# Designing a minibinder for a Nitrospirota nucleotidyltransferase

Target, a nucleotidyltransferase from Nitrospirota: MLIEDIKKALRIVNDMEKKGIIGRHAIGGSIGAIYWTEPFATKDLDLFLQLPVSREGGILLMPFFGYLIKRGYNVSGQYIQIGELMVDFIGVYNPLTEEALDQSIEVSVYGIDTHVLRPEYLLAIALQTGRLQDLRKVEKLYQESDLDEEYLDSIINRHNLVRKWNGFKKKYL

Starting minibinder: MSEEDKRFARAKLKEALELKEKFKTATDGERAQIYRRMDRIFMGFVKRGLLEMALKVYLTFEEVKKL

A model of the two together, with the target as the first chain:
Amino acid sequence: MLIEDIKKALRIVNDMEKKGIIGRHAIGGSIGAIYWTEPFATKDLDLFLQLPVSREGGILLMPFFGYLIKRGYNVSGQYIQIGELMVDFIGVYNPLTEEALDQSIEVSVYGIDTHVLRPEYLLAIALQTGRLQDLRKVEKLYQESDLDEEYLDSIINRHNLVRKWNGFKKKYL
Amino acid sequence: MSEEDKRFARAKLKEALELKEKFKTATDGERAQIYRRMDRIFMGFVKRGLLEMALKVYLTFEEVKKL
């Protein structure tokens, strides 16, 4: 059930990418973290993506949401529901998330080609967001994902996260 | 639908149809403005949870793209 819901979501986003309705996408958030770590329960799928840009350079939302609504999906804020899965579409919104998407890794998830954010970027994004649930992801990724610490440090420095990272390490590590 | 939602829907669907007609003789600059205006109408319906009306605007937009 949940696996089939994830597969359906990935087929939809792959189709939107193929049709130019969005640019590249990548799995982030909790399911992205599960890819790199020990499994934990979640019903949320976070998909980072490039949103469509008009000829004037502005972002138009109608091509993206209209596609989903025409196919019968119930759009609530930034979410759709596919079976029991809540799919959150996250347009990249700052240099960190743009870089994360750009550096995402091609993978196969349940036999469907997609991208996943690197564990170093998942960590940095969660650290930047800084809510309690995000900090649990930071801890889990740091302890379990075999990430490249030098690469992580470069991201931390480049995106002005040194103070947050030192604070996290002092309090939780 | 609330009476407020009905008034919103009538006004905005009328505007979307007027934009479709303007598109037929629009310059490239005017077409860009029409797309942006239709996008705003569409998102107005989405924010109100009026997805059937949002779909009507989207389908109007698809017709405009064929012109």

Every structure and binding effect here is a computer prediction, not a measurement.

## The target's helical face, around M62 and I69

Problem: Binder F42, on helix 2, rests against target M62, F65, G66 and I69. Does F42H weaken predicted binding?

Solution: Yes, severely. The variant has no reliable modelled placement on the target. Histidine is probably too polar for this greasy patch. The starting design remains the incumbent, the best so far.

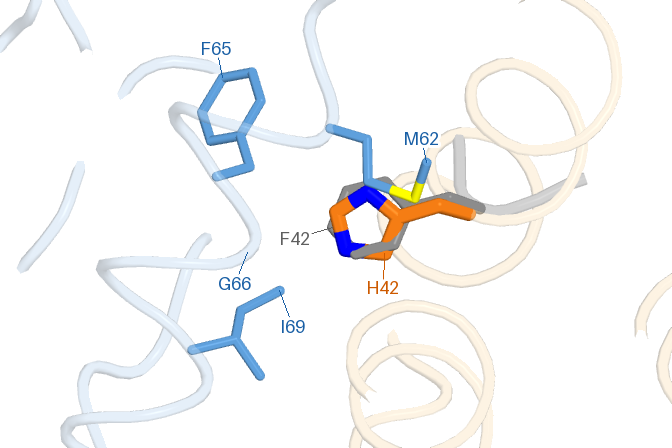
F42H overlaid on the earlier pose beside target M62, F65, G66 and I69, with the old side chain gray, the new one orange and target residues blue. Here and below, any dashes link polar atoms that lie close in one sampled model; the text counts only contacts that most of the models share.

Problem: Binder L51, on helix 3, touches target I69 and N74. Is predicted binding increased, decreased or unchanged by L51H?

Solution: Essentially unchanged, so leucine stays. Histidine keeps both neighbors, reaches target V75 and hydrogen-bonds to N74. That bond may only repay the cost of shedding water.

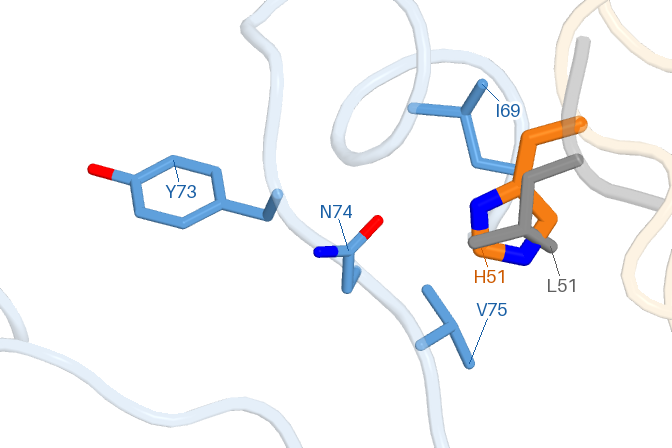
L51H beside target I69, Y73, N74 and V75.

Problem: Relative to the incumbent, would F42Y in the binder be expected to raise or lower binding at the target's M62, F65, G66 and I69 patch?

Solution: Lower it sharply, most likely. The complex can no longer be modelled with confidence. Tyrosine adds only a hydroxyl, which suggests little tolerance here for extra length or polarity.

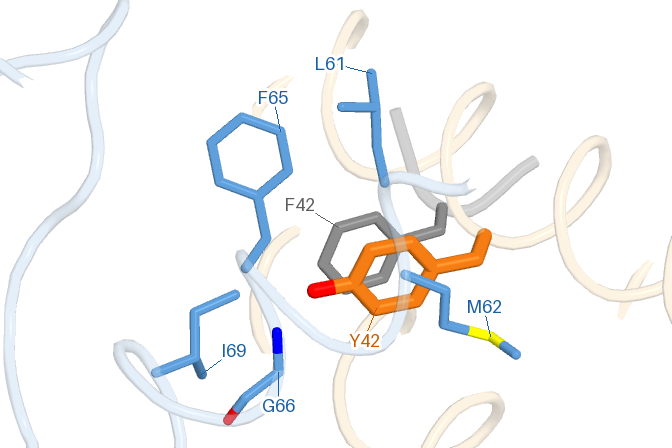
F42Y beside target L61, M62, F65, G66 and I69.

Problem: Should a binder with F42V, replacing the same ring on the same patch, bind worse than the incumbent?

Solution: Yes, far worse in the prediction, again without a dependable pose. Valine is nonpolar but short, so the site seems to need phenylalanine's size and shape too. F42 stays.

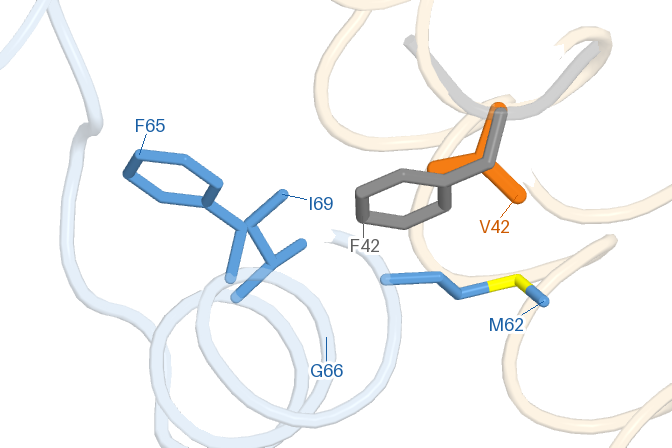
F42V overlaid on the earlier pose beside target M62, F65, G66 and I69.

Problem: Binder L55 lies against target I69 and K70. If the binder carried L55Y, would predicted binding get stronger?

Solution: No, it would weaken, so leucine stays. Tyrosine touches the same residues, but binder L51 loses target I69 and N74, and binder Y58 loses K70. The bulky ring probably nudges helix 3 away.

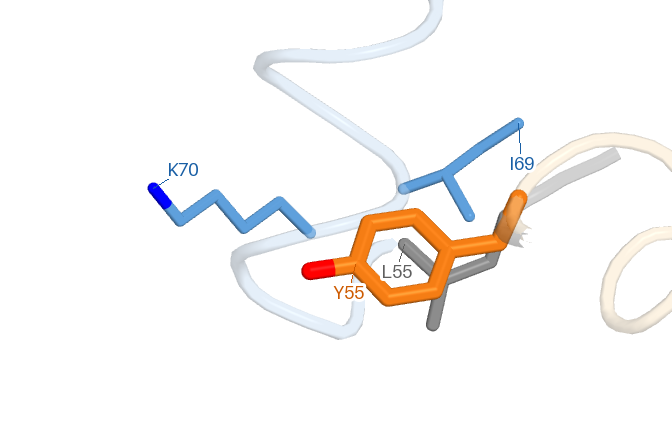
L55Y beside target I69 and K70.

Problem: How would predicted binding shift if the binder took on L51I, where leucine meets target I69 and N74?

Solution: It would probably not shift, and the incumbent stands. Isoleucine keeps I69 and gives up N74, so that contact appears dispensable.

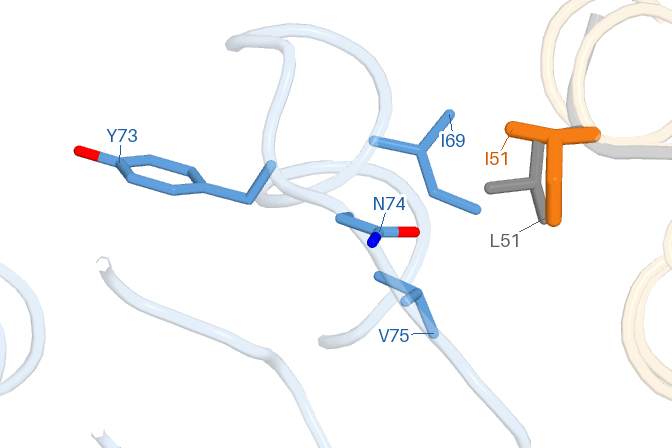
L51I beside target I69, Y73, N74 and V75.

Problem: Binder Y58 covers target M62, G66 and K70. Does Y58F weaken predicted binding?

Solution: No, it strengthens it, and this design becomes the incumbent. Phenylalanine keeps those contacts and adds target Y67. Without the hydroxyl, the ring probably settles more easily onto this largely nonpolar surface.

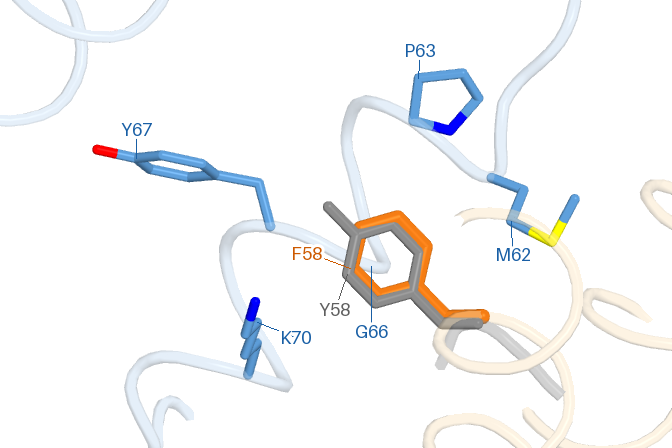
Y58F beside target M62, P63, G66, Y67 and K70.

## The target's R55 loop and the I69–K70 turn

Problem: Binder A32, on helix 2, touches target E56. Would you classify predicted binding with A32S as increased, decreased or unchanged?

Solution: Unchanged, so alanine stays. Serine touches target R55 and hydrogen-bonds to E56, while binder D39 gains side contact with target M62. A bond that competes with water may be worth little.

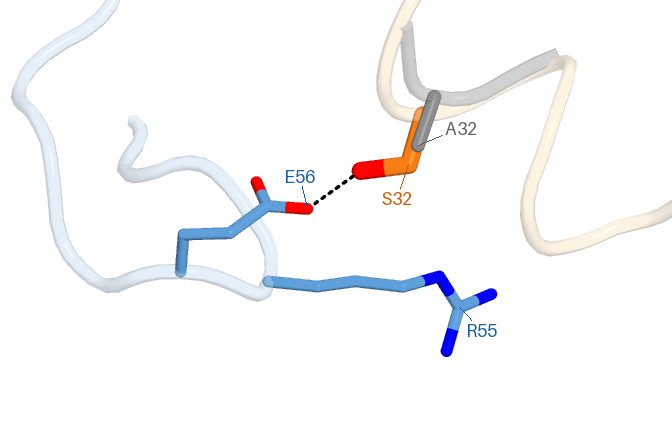
A32S beside target R55 and E56.

Problem: Would L55I, where the binder's leucine meets target I69 and K70, be expected to raise or lower binding relative to the incumbent?

Solution: Lower it greatly, most likely, so L55 stays. No trustworthy pose emerges. Isoleucine branches next to the backbone, which may spoil the fit or the helix. Together with L55Y, this suggests a strict shape requirement.

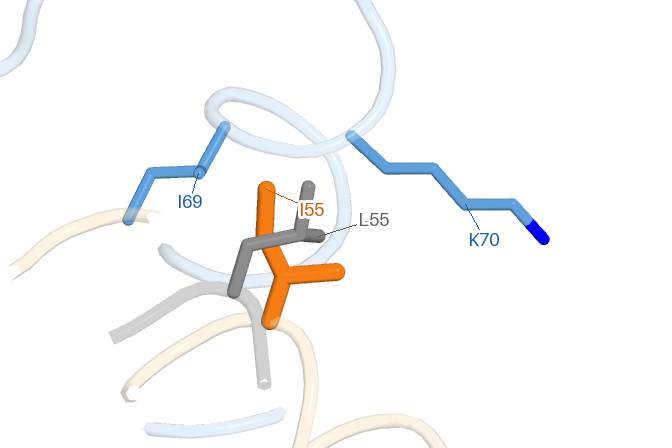
L55I beside target I69 and K70.

Problem: Binder A32 contacts only target E56. Should the A32D variant bind worse than the incumbent?

Solution: No, it is predicted to bind better, and the incumbent now carries A32D+Y58F. Aspartate nestles against target S54, R55 and E56, hydrogen-bonding to the backbone of R55 and E56. Binder D39 again gains contact with target M62, while binder M43 loses target F65. A carboxylate suits exposed backbone NH groups, which apparently outweighs repulsion from nearby E56.

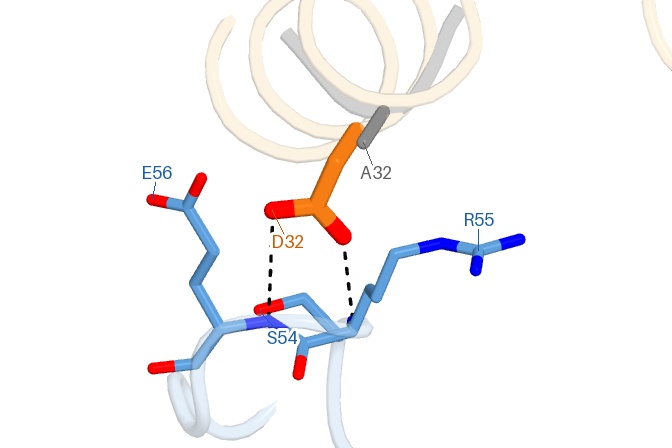
A32D beside target S54, R55 and E56.

Problem: Binder D28 leans on target R55. If the binder carried D28L, would predicted binding get stronger?

Solution: No, it would stay about the same, and aspartate remains. Leucine also touches R55, perhaps because arginine offers a nonpolar stem as well as a charged tip.

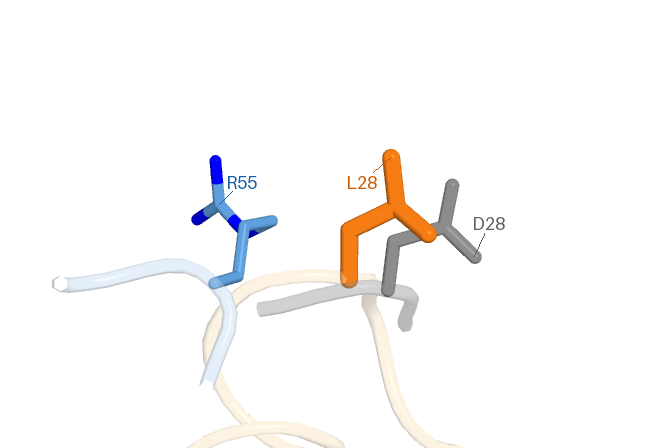
D28L beside target R55.

## The target's M62–K70 helix and the adjoining loop

Problem: In the incumbent, binder F61 meets target M62 and P63. How would predicted binding shift with F61Y?

Solution: It would probably strengthen, making A32D+Y58F+F61Y the incumbent. Tyrosine touches the same residues and forms no evident hydrogen bond to the target, so its contacts do not explain the gain.

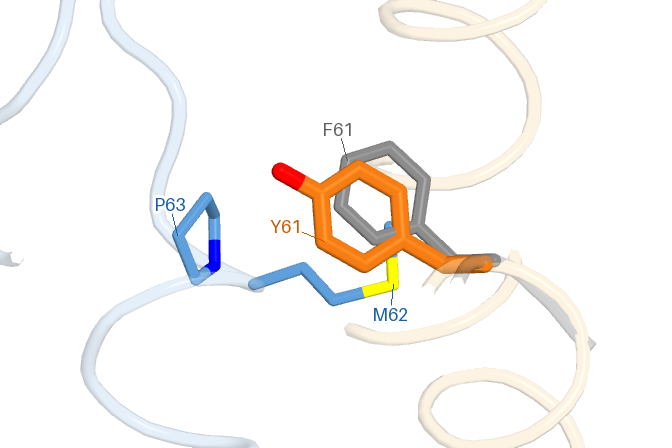
F61Y beside target M62 and P63.

Problem: Binder D32 now hydrogen-bonds to target S54 as well as the backbone of R55 and E56. Does D32H weaken predicted binding?

Solution: Yes, by a lot, so D32 stays. Histidine touches only E56, and those hydrogen bonds vanish. Binder D28 loses its salt bridge to target R55, binder R36 loses target S54, and binder L55 loses target I69, though binder M43 regains target F65. The ring probably cannot fit the loop as a carboxylate does.

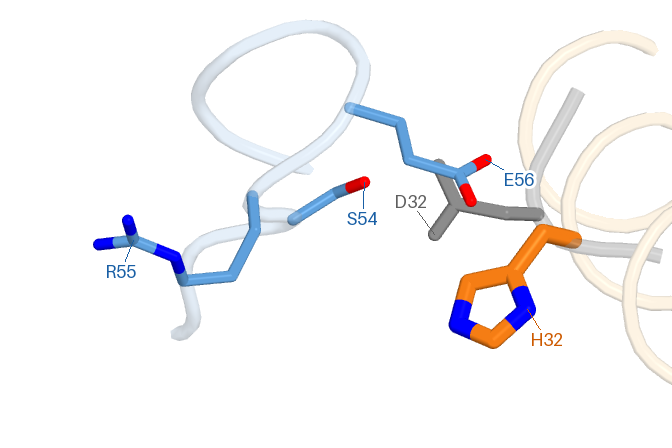
D32H beside target S54, R55 and E56.

Problem: In this incumbent, binder D28 both touches target R55 and forms a salt bridge with it. Is predicted binding now increased, decreased or unchanged by D28L?

Solution: Unchanged again, and D28 remains. Leucine keeps the contact without the charge pairing, so the salt bridge seems to add little that a nonpolar contact cannot replace.

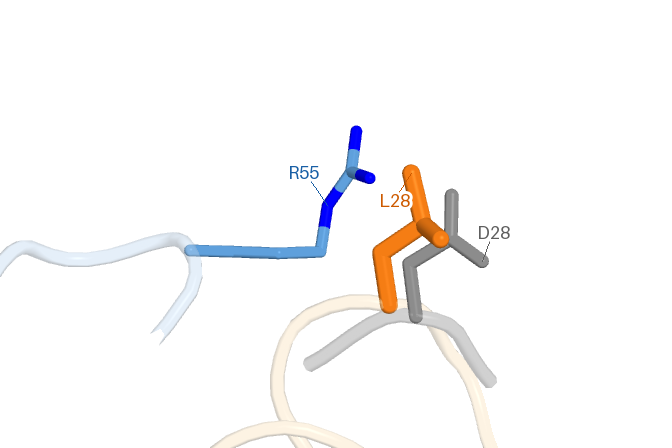
D28L beside target R55.

Problem: Binder F58 now spans target M62, P63, G66, Y67 and K70. Would F58L be expected to raise or lower binding relative to the incumbent?

Solution: Lower it steeply, most likely, so F58 stays. Leucine misses P63 and Y67. Binder F42, L51 and L59 lose target I69, N74 and K70 respectively, although binder M43 regains target F65. A broad, flat ring seems necessary to cover the surface over G66, which has no side chain.

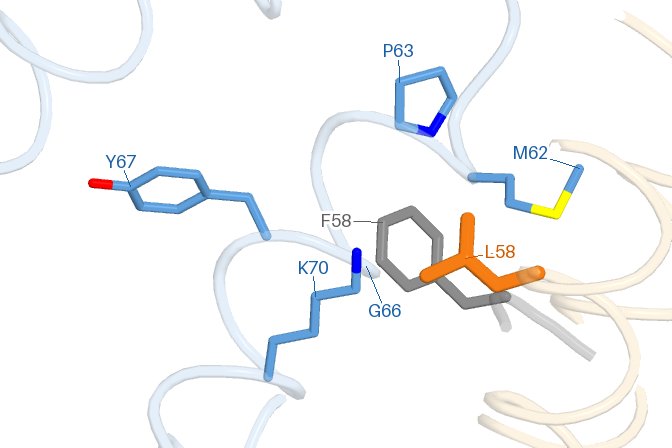
F58L beside target M62, P63, G66, Y67 and K70.

Problem: Binder L59 touches target K70. Should the L59W variant bind worse than the incumbent?

Solution: Yes, the prediction is worse, and L59 stays. Tryptophan makes no consistent target contact. Binder F58 loses target P63 and Y67, and binder D39 loses side contact with target M62. The large ring may disturb how helix 3 sits.

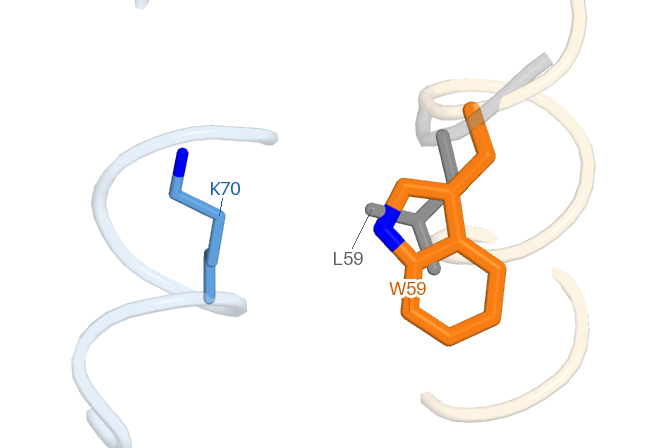
L59W beside target K70.

Problem: Binder D32 holds the target's S54, R55 and E56 through hydrogen bonds. If the binder reverted with D32A, would predicted binding get stronger?

Solution: No, it would weaken, so aspartate stays. Alanine touches only E56. Binder R36 loses target S54 and binder F58 loses target P63 and Y67, while binder M43 regains target F65. This supports the inference that aspartate's hydrogen bonds help seat the whole binder.

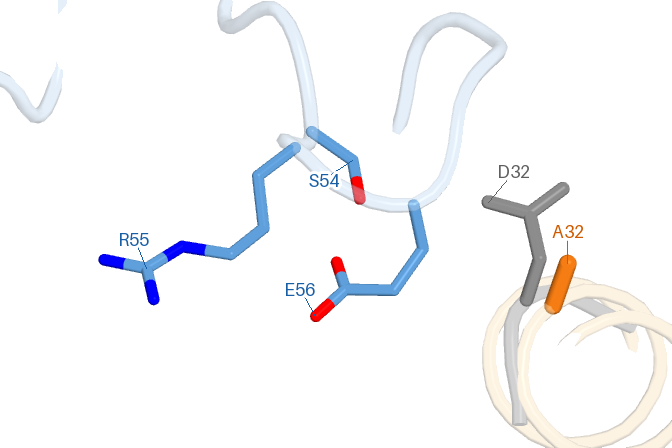
D32A beside target S54, R55 and E56.

## The whole interface

The best design carries A32D+Y58F+F61Y. Its interface is modelled with confidence, and it is predicted to bind far better than the start.

Final minibinder: MSEEDKRFARAKLKEALELKEKFKTATDGERDQIYRRMDRIFMGFVKRGLLEMALKVFLTYEEVKKL

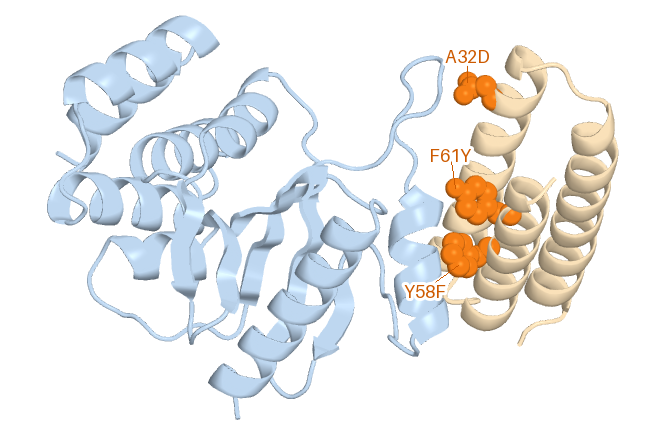
The final complex, with the target pale blue, the binder pale orange and the side chains that differ from the start as orange spheres.

Against the target's M62–K70 helix, the predictions favor closely fitted nonpolar side chains: phenylalanine at binder positions 42 and 58, and leucine at 55 and 59. At binder position 61 they prefer tyrosine to phenylalanine, for reasons that remain unclear.

At the target's S54–E56 loop, they favor aspartate at binder position 32, hydrogen-bonded to the backbone. Binder D39 bonds to the backbone of target L61 and M62, and binder E62 pairs with target K70, but neither is tested by substitution. Binder positions 28 and 51 accept both the polar and nonpolar residues tried.

In the binder, the predictions argue against polar rings or smaller side chains at 42 and 58, isoleucine or tyrosine at 55, tryptophan at 59, and histidine or alanine at 32.